Designing a nanobody against a pentacotripeptide-repeat region

The target is the pentacotripeptide-repeat region of a PRORP domain-containing protein from Pentapetalae. Its site is a mostly helical surface that mixes charged and nonpolar side chains. All structures and binding effects here are computed, and none has been measured.

Target sequence: MLSYDAITAINNYTLTEMMKEVGVRPNELTFTGVLSACAQAGLVEEGRRYFRTIEECRLESTTQHYVCVVDMFGKAGLLGEVYGVIKTMRLEPNVFVWCSFLSVCKVHKKFEMFERVVDRVMEMVKPKNDGGVYTLVSDLYVLGEKWDDAERVRKLMVNQNVRKARGSSFIRSGVG

Starting nanobody: EVQLVESGGGLVQAGGSLRLSCVASGITVSTEDMAWYRQPPGNERDWVATIEGDWTLYADSVKGRFTVSRDNAKNTLYLQMNSLEPEDTATYYCWDDNNRIWGQGTLVTVSS

This is the structural model for those sequences.
Amino acid sequence: MLSYDAITAINNYTLTEMMKEVGVRPNELTFTGVLSACAQAGLVEEGRRYFRTIEECRLESTTQHYVCVVDMFGKAGLLGEVYGVIKTMRLEPNVFVWCSFLSVCKVHKKFEMFERVVDRVMEMVKPKNDGGVYTLVSDLYVLGEKWDDAERVRKLMVNQNVRKARGSSFIRSGVG
Amino acid sequence: EVQLVESGGGLVQAGGSLRLSCVASGITVSTEDMAWYRQPPGNERDWVATIEGDWTLYADSVKGRFTVSRDNAKNTLYLQMNSLEPEDTATYYCWDDNNRIWGQGTLVTVSS
């Protein structure tokens, strides 16, 4: 069965092309929808074309566009392309872009790629606000058998939560 | 002031080779994280190759054909391109990640 998401992807793709033909102006949300659809449908070359089209429409690429592009390339196994995109973004990657990137590294066990960026990621995020990133970083260190580094990251999370964790113990293995 | 200047582009027949140079000023190439990108006519700028320390990574489309390297004495980043195909036609750009600076680009045209 075509999933509801796949049907939506096909429809968004066609609508964007029709809008260009009748002179209707796409906006940034149009491209967020189309790129998300391409990512879900695995339409990598179409996604590249629409990503380029953003600039042709005199729009600025948003961080959400980059989240979609990272997801699209990651699902297709194009991990170097993910890395190259992240390195050249004009906007600083936000927590959602980093989560997408680190998730791709984790799924594909790309420890070298993760290690090249981890210091940059850790400078930008806070344990209080970005626990999901800290969890991904700790998980990646564990998968890479970097036990001391994984413990260091967990200690940063625990130290930030010490006051809130009175009378209750713990960071357990897994999410949590 | 950081500047990157690419050269070595030109017209070449399919199957041929070229070596692109990126001469840097204001930085030391041997300590920078650097990359090559390319922009085919009418397309987005695509990643080609990365060099960070001793670590190198290549796009699938160029693996085995392209090699990124440095010459520290000349403060120059190179891209050796072998077995060129018409699909390699693009303007090639040097990128310095630490300063987030592009070069001006050098055009490579591969004829069939």
């Amino acid at each position: 069965m075509l999933s509801y998401d796949a049907i939506t992807a096909i429809n968004n793709y066609t609508l964007t092309e029709m809008m260009k033909e009748v002179g209707v102006r796409p906006n940034e949300l149009t491209f967020t929808g189309v790129l998300s659809a391409c990512a879900q449908a695995g339409l990598v070359e179409e996604g590249r074309r629409y990503f380029r089209t953003i600039e042709e429409c005199r729009l600025e690429s948003t961080t959400q566009h980059y989240v979609c592009v990272v997801d699209m390339f990651g699902k297709a196994g194009l991990l170097g392309e993910v890395y190259g995109v992240i390195k050249t973004m004009r906007l600083e990657p936000n927590v959602f872009v980093w989560c997408s990137f680190l998730s791709v590294c984790k799924v594909h066990k790309k420890f070298e790629m993760f290690e090249r960026v981890v210091d940059r990621v850790m400078e930008m995020v806070k344990p209080k606000n970005d626990g999901g990133v800290y969890t991904l970083v700790s998980d990646l260190y564990v998968l890479g058998e970097k036990w001391d580094d994984a413990e260091r990251v967990r200690k940063l999370m625990v130290n930030q939560n010490v006051r809130k964790a009175r009378g209750s113990s713990f960071i357990r293995s897994g999410v949590g | 002031e950081v500047q990157l200047v690419e050269s070595g582009g030109g017209l070449v027949q399919a199957g041929g080779s070229l070596r692109l140079s990126c001469v840097a000023s204001g930085i030391t190439v041997s300590t920078e994280d650097m990359a090559w990108y390319r922009q085919p006519p009418g397309n987005e700028r695509d990643w080609v190759a990365t060099i960070e320390g001793d670590w190198t990574l290549y796009a699938d489309s160029v693996k085995g054909r392209f090699t990124v390297s440095r010459d520290n004495a000349k403060n120059t980043l190179y891209l050796q391109m072998n077995s060129l195909e018409p699909e390699d036609t693009a303007t090639y750009y040097c990128w310095d990640d630490n300063n987030r600076i592009w070069g001006q680009g050098t055009l490579v045209t591969v004829s069939s």

Numbering runs sequentially along each chain and follows no antibody scheme. In the starting model, the binder's framework rests on the target's G80, E81, G84 and T88, while its CDR2 and CDR3 loops reach Y83, K87 and R116. Each trial edits the parent sequence, meaning the best binder so far, and is compared with it.

Trial 1. What happens in CDR2 with E to A at position 52 and G to P at position 53? Result: a large predicted loss. The binder's E52 hydrogen-bonds to the target's Y83 and forms salt bridges with K87 and R116, while position 53 has no steady contact. Alanine cannot make those side-chain bonds, and proline may strain the loop. The variant has no reliable pose.

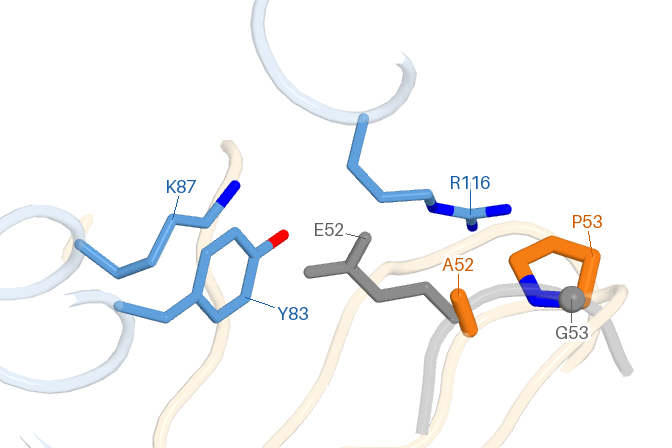
E to A at position 52 and G to P at position 53 by the target's Y83, K87 and R116, with old side chains gray, new ones orange and target residues blue. Here and below, any dashes link polar atoms that lie close in one sampled model; the discussion ignores those that don't recur across predictions.

Trial 2. What about E to Y at position 52 and G to L at position 53? Result: the variant scores far below the parent sequence. Tyrosine offers a ring but no charge for the target's K87 and R116, and leucine may restrict a flexible turn. How the variant docks is uncertain.

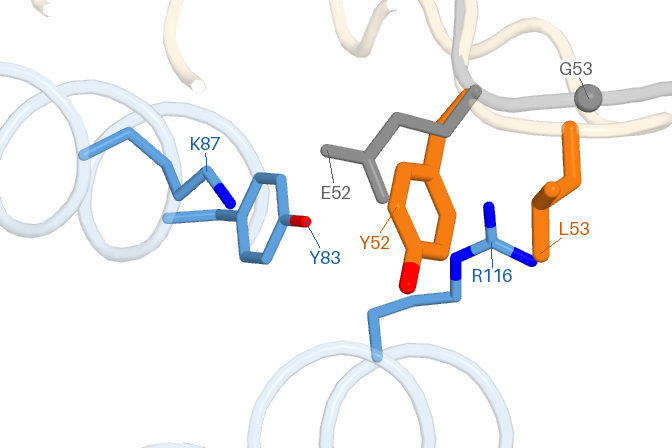
E to Y at position 52 and G to L at position 53 by the target's Y83, K87 and R116.

Trial 3. How do D to F at position 33, in CDR1, and W to R at position 55, in CDR2, fare? Result: they are predicted to be very harmful. The binder's D33 only grazes the target's K87, but W55 lies against Y83 and R116 and hydrogen-bonds to E112. No dependable pose emerges, perhaps because an acid is removed and a positive charge added near basic residues.

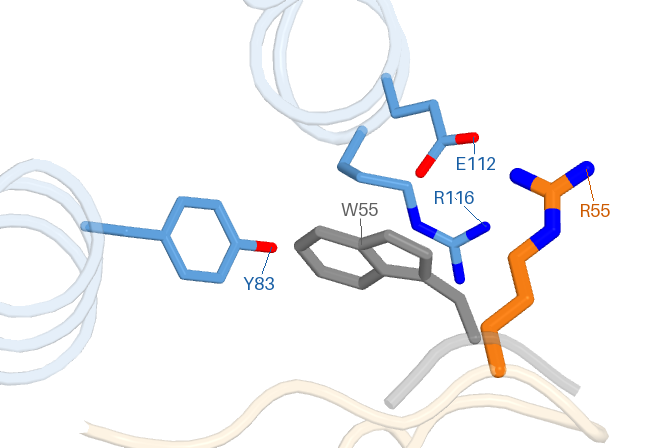
W to R at position 55 by the target's Y83, E112 and R116.

Trial 4. What follows from A to G at position 59, in CDR2, and W to Y at position 95, in CDR3? Result: a predicted loss. Position 59 still just brushes the target's E81, but the smaller ring at 95 loses hold of T88. The binder shifts, and its Y37 leaves the target's G84 and T88. New bonds to the target's R90 and the K87 backbone apparently fail to compensate.

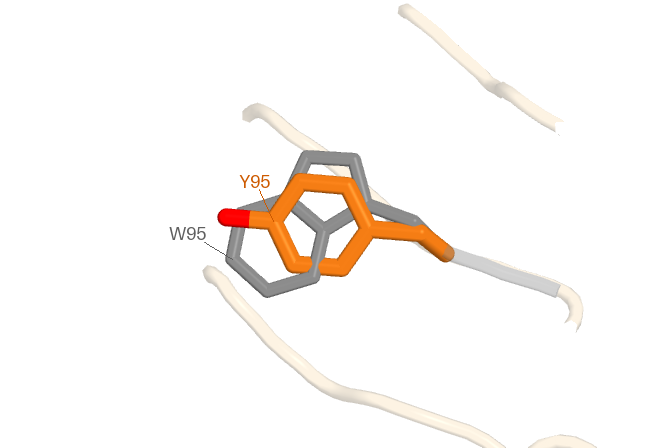
W to Y at position 95, with no target residue close enough to draw.

Trial 5. Suppose we combine E to A at position 52 with R to K at position 100, in CDR3? Result: this is expected to hurt badly. Alanine again removes the acid facing the target's K87 and R116. Lysine may not reproduce arginine's hydrogen bonds to the target backbone at K87 and M89, though the binder cannot be placed reliably enough to tell.

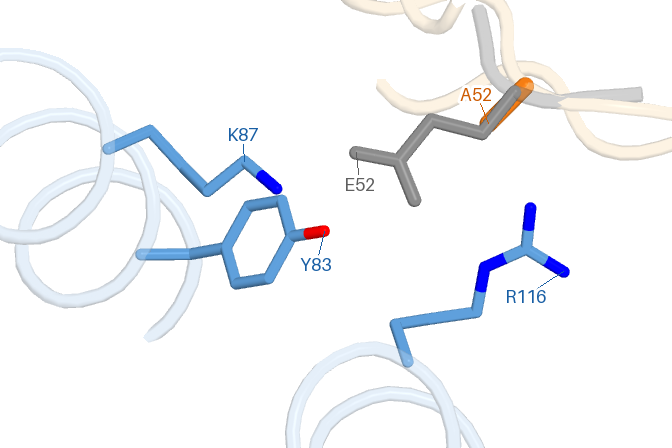
E to A at position 52 by the target's Y83, K87 and R116.

Trial 6. What do T to G at position 50, in CDR2, and D to Y at position 97, in CDR3, do? Result: the pair scores below the parent sequence. Tyrosine gives up a salt bridge with the target's K87. The binder's T50 hardly meets the target's Y83, but glycine there could loosen the strand. The pose is unresolved, and either edit could be responsible.

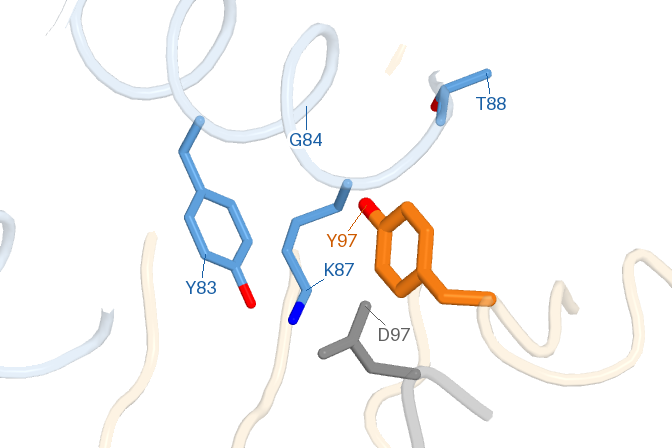
D to Y at position 97 by the target's Y83, G84, K87 and T88.

Trial 7. And E to K at position 52 with D to G at position 97? Result: the predicted loss is large. Both binder acids paired with the target's K87 disappear, and a positive charge replaces one. Repulsion may explain why no convincing pose appears.

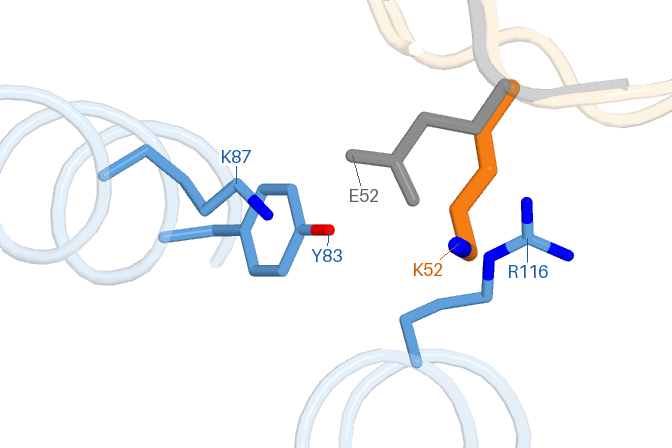
E to K at position 52 by the target's Y83, K87 and R116.

Trial 8. What comes of T to I at position 56, in CDR2, and R to K at position 100? Result: they are predicted to be harmful. The binder's T56 has no lasting contact, so losing arginine's bonds to the target backbone is one possible cause. With the docking uncertain, a change in loop shape is another.

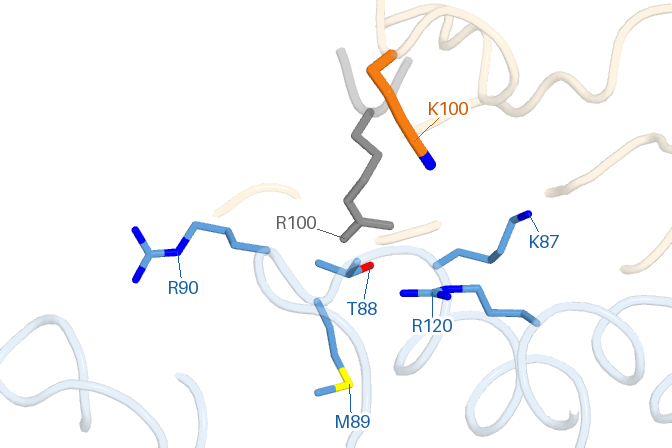
R to K at position 100 by the target's K87, M89 and R120.

Trial 9. How does the binder take L to Y at position 57, in CDR2, and R to Y at position 100? Result: it scores well below the parent sequence. Its L57 lightly touches the target's G80 and M113, and R100 bonds to the target backbone. Two rigid rings may fit these spots poorly, but there is no trustworthy pose to check.

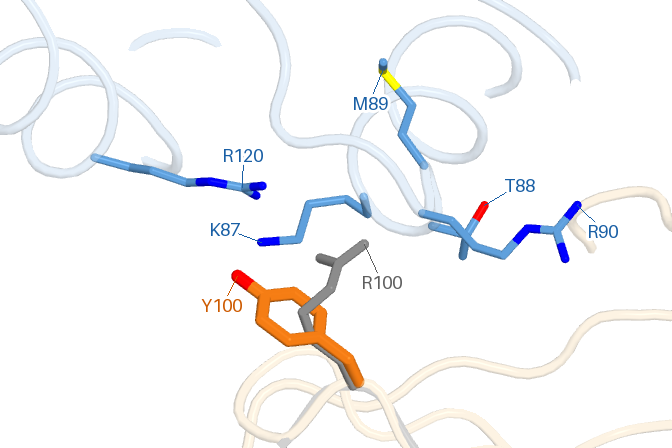
R to Y at position 100 by the target's K87, M89 and R120.

Trial 10. What of E to W at position 52 and D to E at position 97? Result: another large predicted loss. Position 97 stays acidic, but bulky tryptophan cannot replace the salt bridges from position 52 to the target's K87 and R116. The binder's placement is unclear.

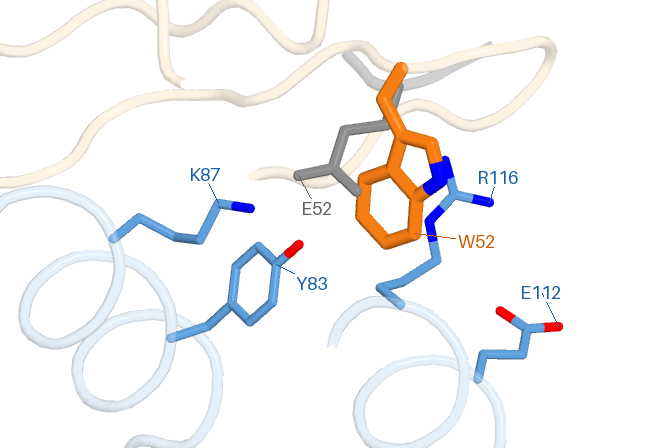
E to W at position 52 by the target's Y83, K87, E112 and R116.

Trial 11. What happens in CDR3 with W to Y at position 95 and R to G at position 100? Result: the edits are expected to hurt greatly. They remove the tryptophan resting on the target's T88 and the arginine bonding to the backbone on either side. No firm pose is found, plausibly because this patch loses both supports.

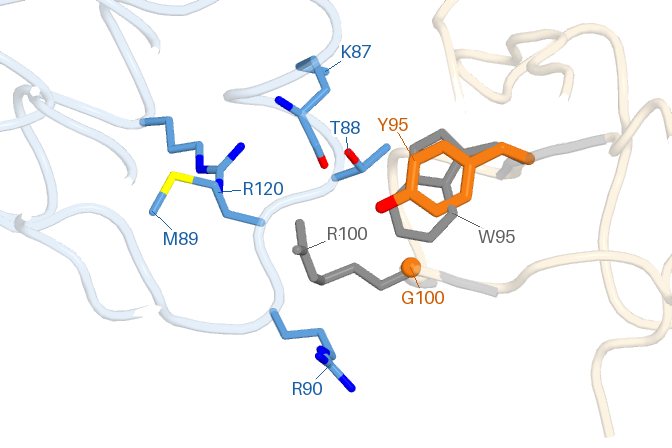
W to Y at position 95 and R to G at position 100 by the target's K87, T88 and M89.

Trial 12. Suppose we pair W to L at position 55 with R to K at position 100? Result: the variant scores far below the parent sequence, with no settled pose. Leucine offers less surface to the target's Y83 and R116 and cannot hydrogen-bond to E112. Lysine at 100 features in a third predicted loss, though never alone.

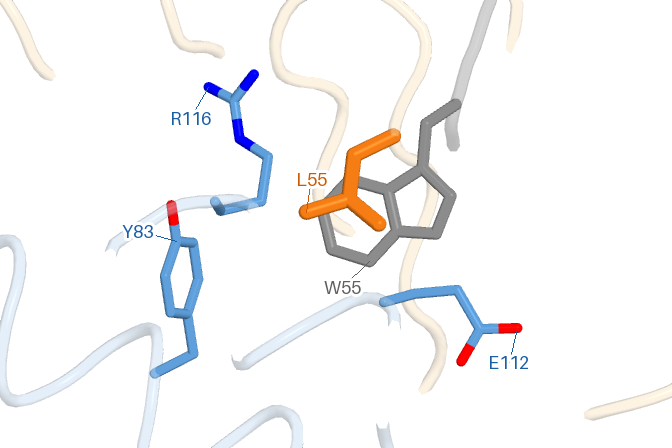
W to L at position 55 by the target's Y83, E112 and R116.

Trial 13. How do D to Y at position 97 and R to E at position 100 fare? Result: a predicted gain, and the variant becomes the parent sequence. The binder shifts, and its Y97 trades a salt bridge for packing against the target's K87 and T88. Its E100 only skims T88, giving up arginine's backbone bonds but also the like-charge pairing with the target's R120. That relief alone seems insufficient, since tyrosine and glycine at 100 accompanied predicted losses. So did Y97 in trial 6, which suggests that the combination matters.

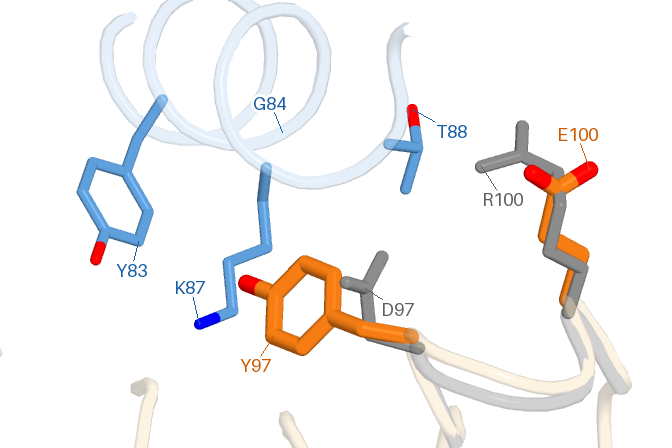
D to Y at position 97 and R to E at position 100 by the target's Y83, G84, K87 and T88.

Trial 14. What about E to L at position 52 and E to N at position 100? Result: the pair is predicted to be helpful, and both edits are carried forward. The binder's L52 drops the salt bridges and nestles against the target's Y83 and M113, while N100 settles onto T88. As the pose shifts, the binder's D33 leaves the target's K87 to bond with Y83 and R116. This handover may be why glutamate can go here, whereas its earlier replacements, in a different background, all came with predicted losses.

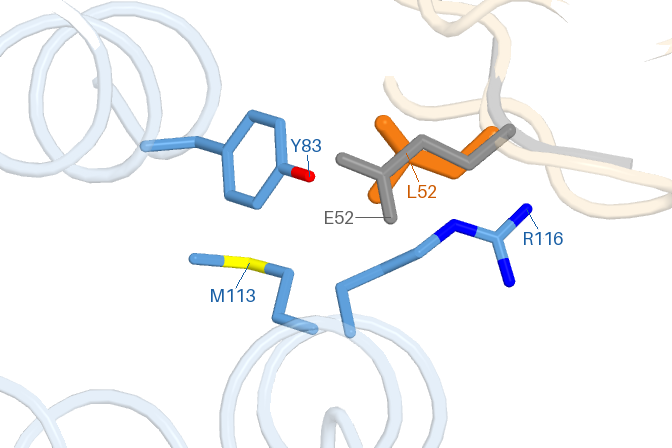
E to L at position 52 by the target's Y83, M113 and R116.

Trial 15. What follows from T to D at position 50 and L to I at position 57? Result: they are predicted to be very harmful. The binder's L57 now fits against the target's L79, K110 and M113, where isoleucine's different branching may sit badly. Aspartate puts a charge where threonine just grazed the target's G80. No reliable pose separates these explanations.

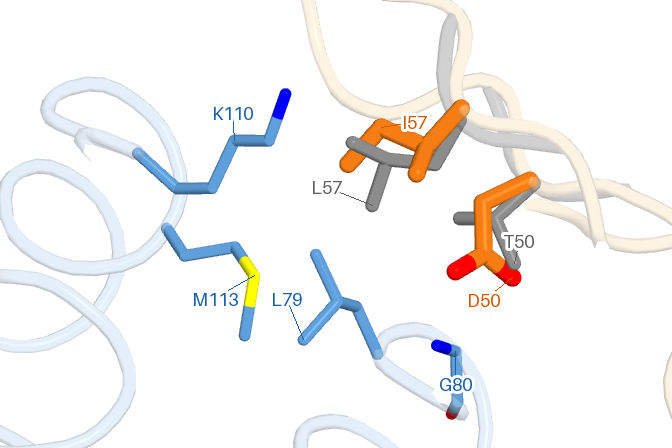
T to D at position 50 and L to I at position 57 by the target's L79, G80, K110 and M113.

Trial 16. And T to K at position 56 with Y to N at position 97? Result: a large predicted loss, with uncertain docking. Position 56 has no steady contact, but the binder's Y97 now spans the target's Y83, G84 and K87 and hydrogen-bonds to the G80 backbone. Asparagine is probably too short to do the same.

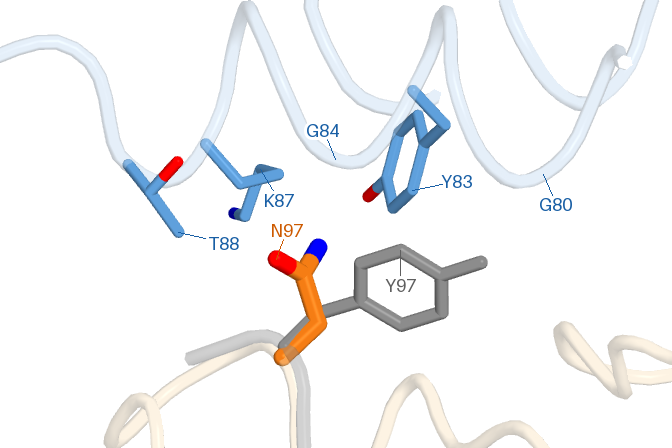
Y to N at position 97 by the target's G80, Y83, G84 and K87.

Trial 17. What do L to E at position 52 and Y to T at position 97 do? Result: they are expected to hurt severely, and no credible pose remains. Glutamate returns to a spot now facing the target's Y83 and nonpolar M113, and threonine cannot cover the helix as tyrosine does. Both may contribute.

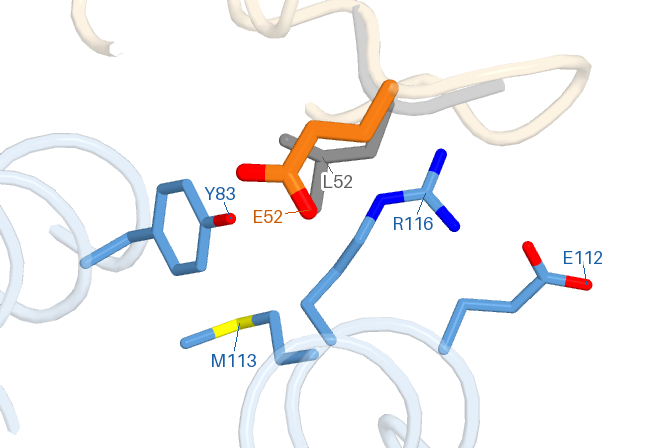
L to E at position 52 by the target's Y83, E112, M113 and R116.

The best design comes from trial 14 and differs from the start at L52, Y97 and N100. It scores far above the starting nanobody, although its predicted interface is only moderately confident.

Final nanobody: EVQLVESGGGLVQAGGSLRLSCVASGITVSTEDMAWYRQPPGNERDWVATILGDWTLYADSVKGRFTVSRDNAKNTLYLQMNSLEPEDTATYYCWDYNNNIWGQGTLVTVSS

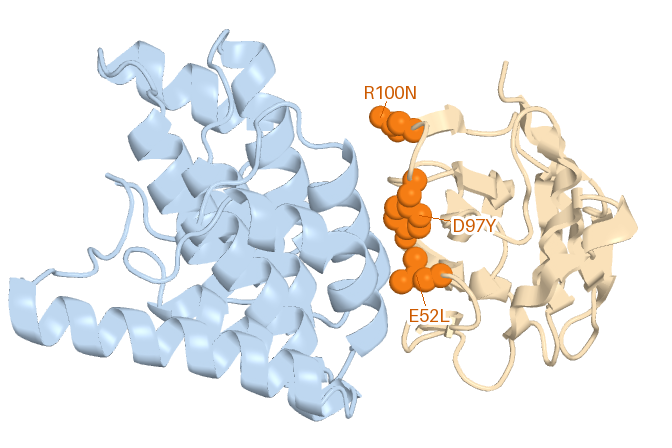
The final complex, with the target pale blue, the binder pale orange and side chains that differ from the start as orange spheres.

What does this target want? The predictions favor aromatic cover for its helix from G80 to T88, supplied by the binder's W47, W95 and Y97. They favor leucines at binder positions 52 and 57 against the target's M113, and tryptophan at 55 against K110 and E112. Polar partners complete the modelled interface: the binder's D33 with Y83 and R116, Y37 with E81, E44 with R52, and N98 with K87, while the small, neutral N100 rests on T88.

The predictions argue against replacing the rings at binder positions 55, 95 and 97 with smaller side chains, adding positive charge near the target's K87 and R116, or leaving R116 without an acidic partner. Because every trial pairs two edits, these preferences are inferences, and none is established for one position alone.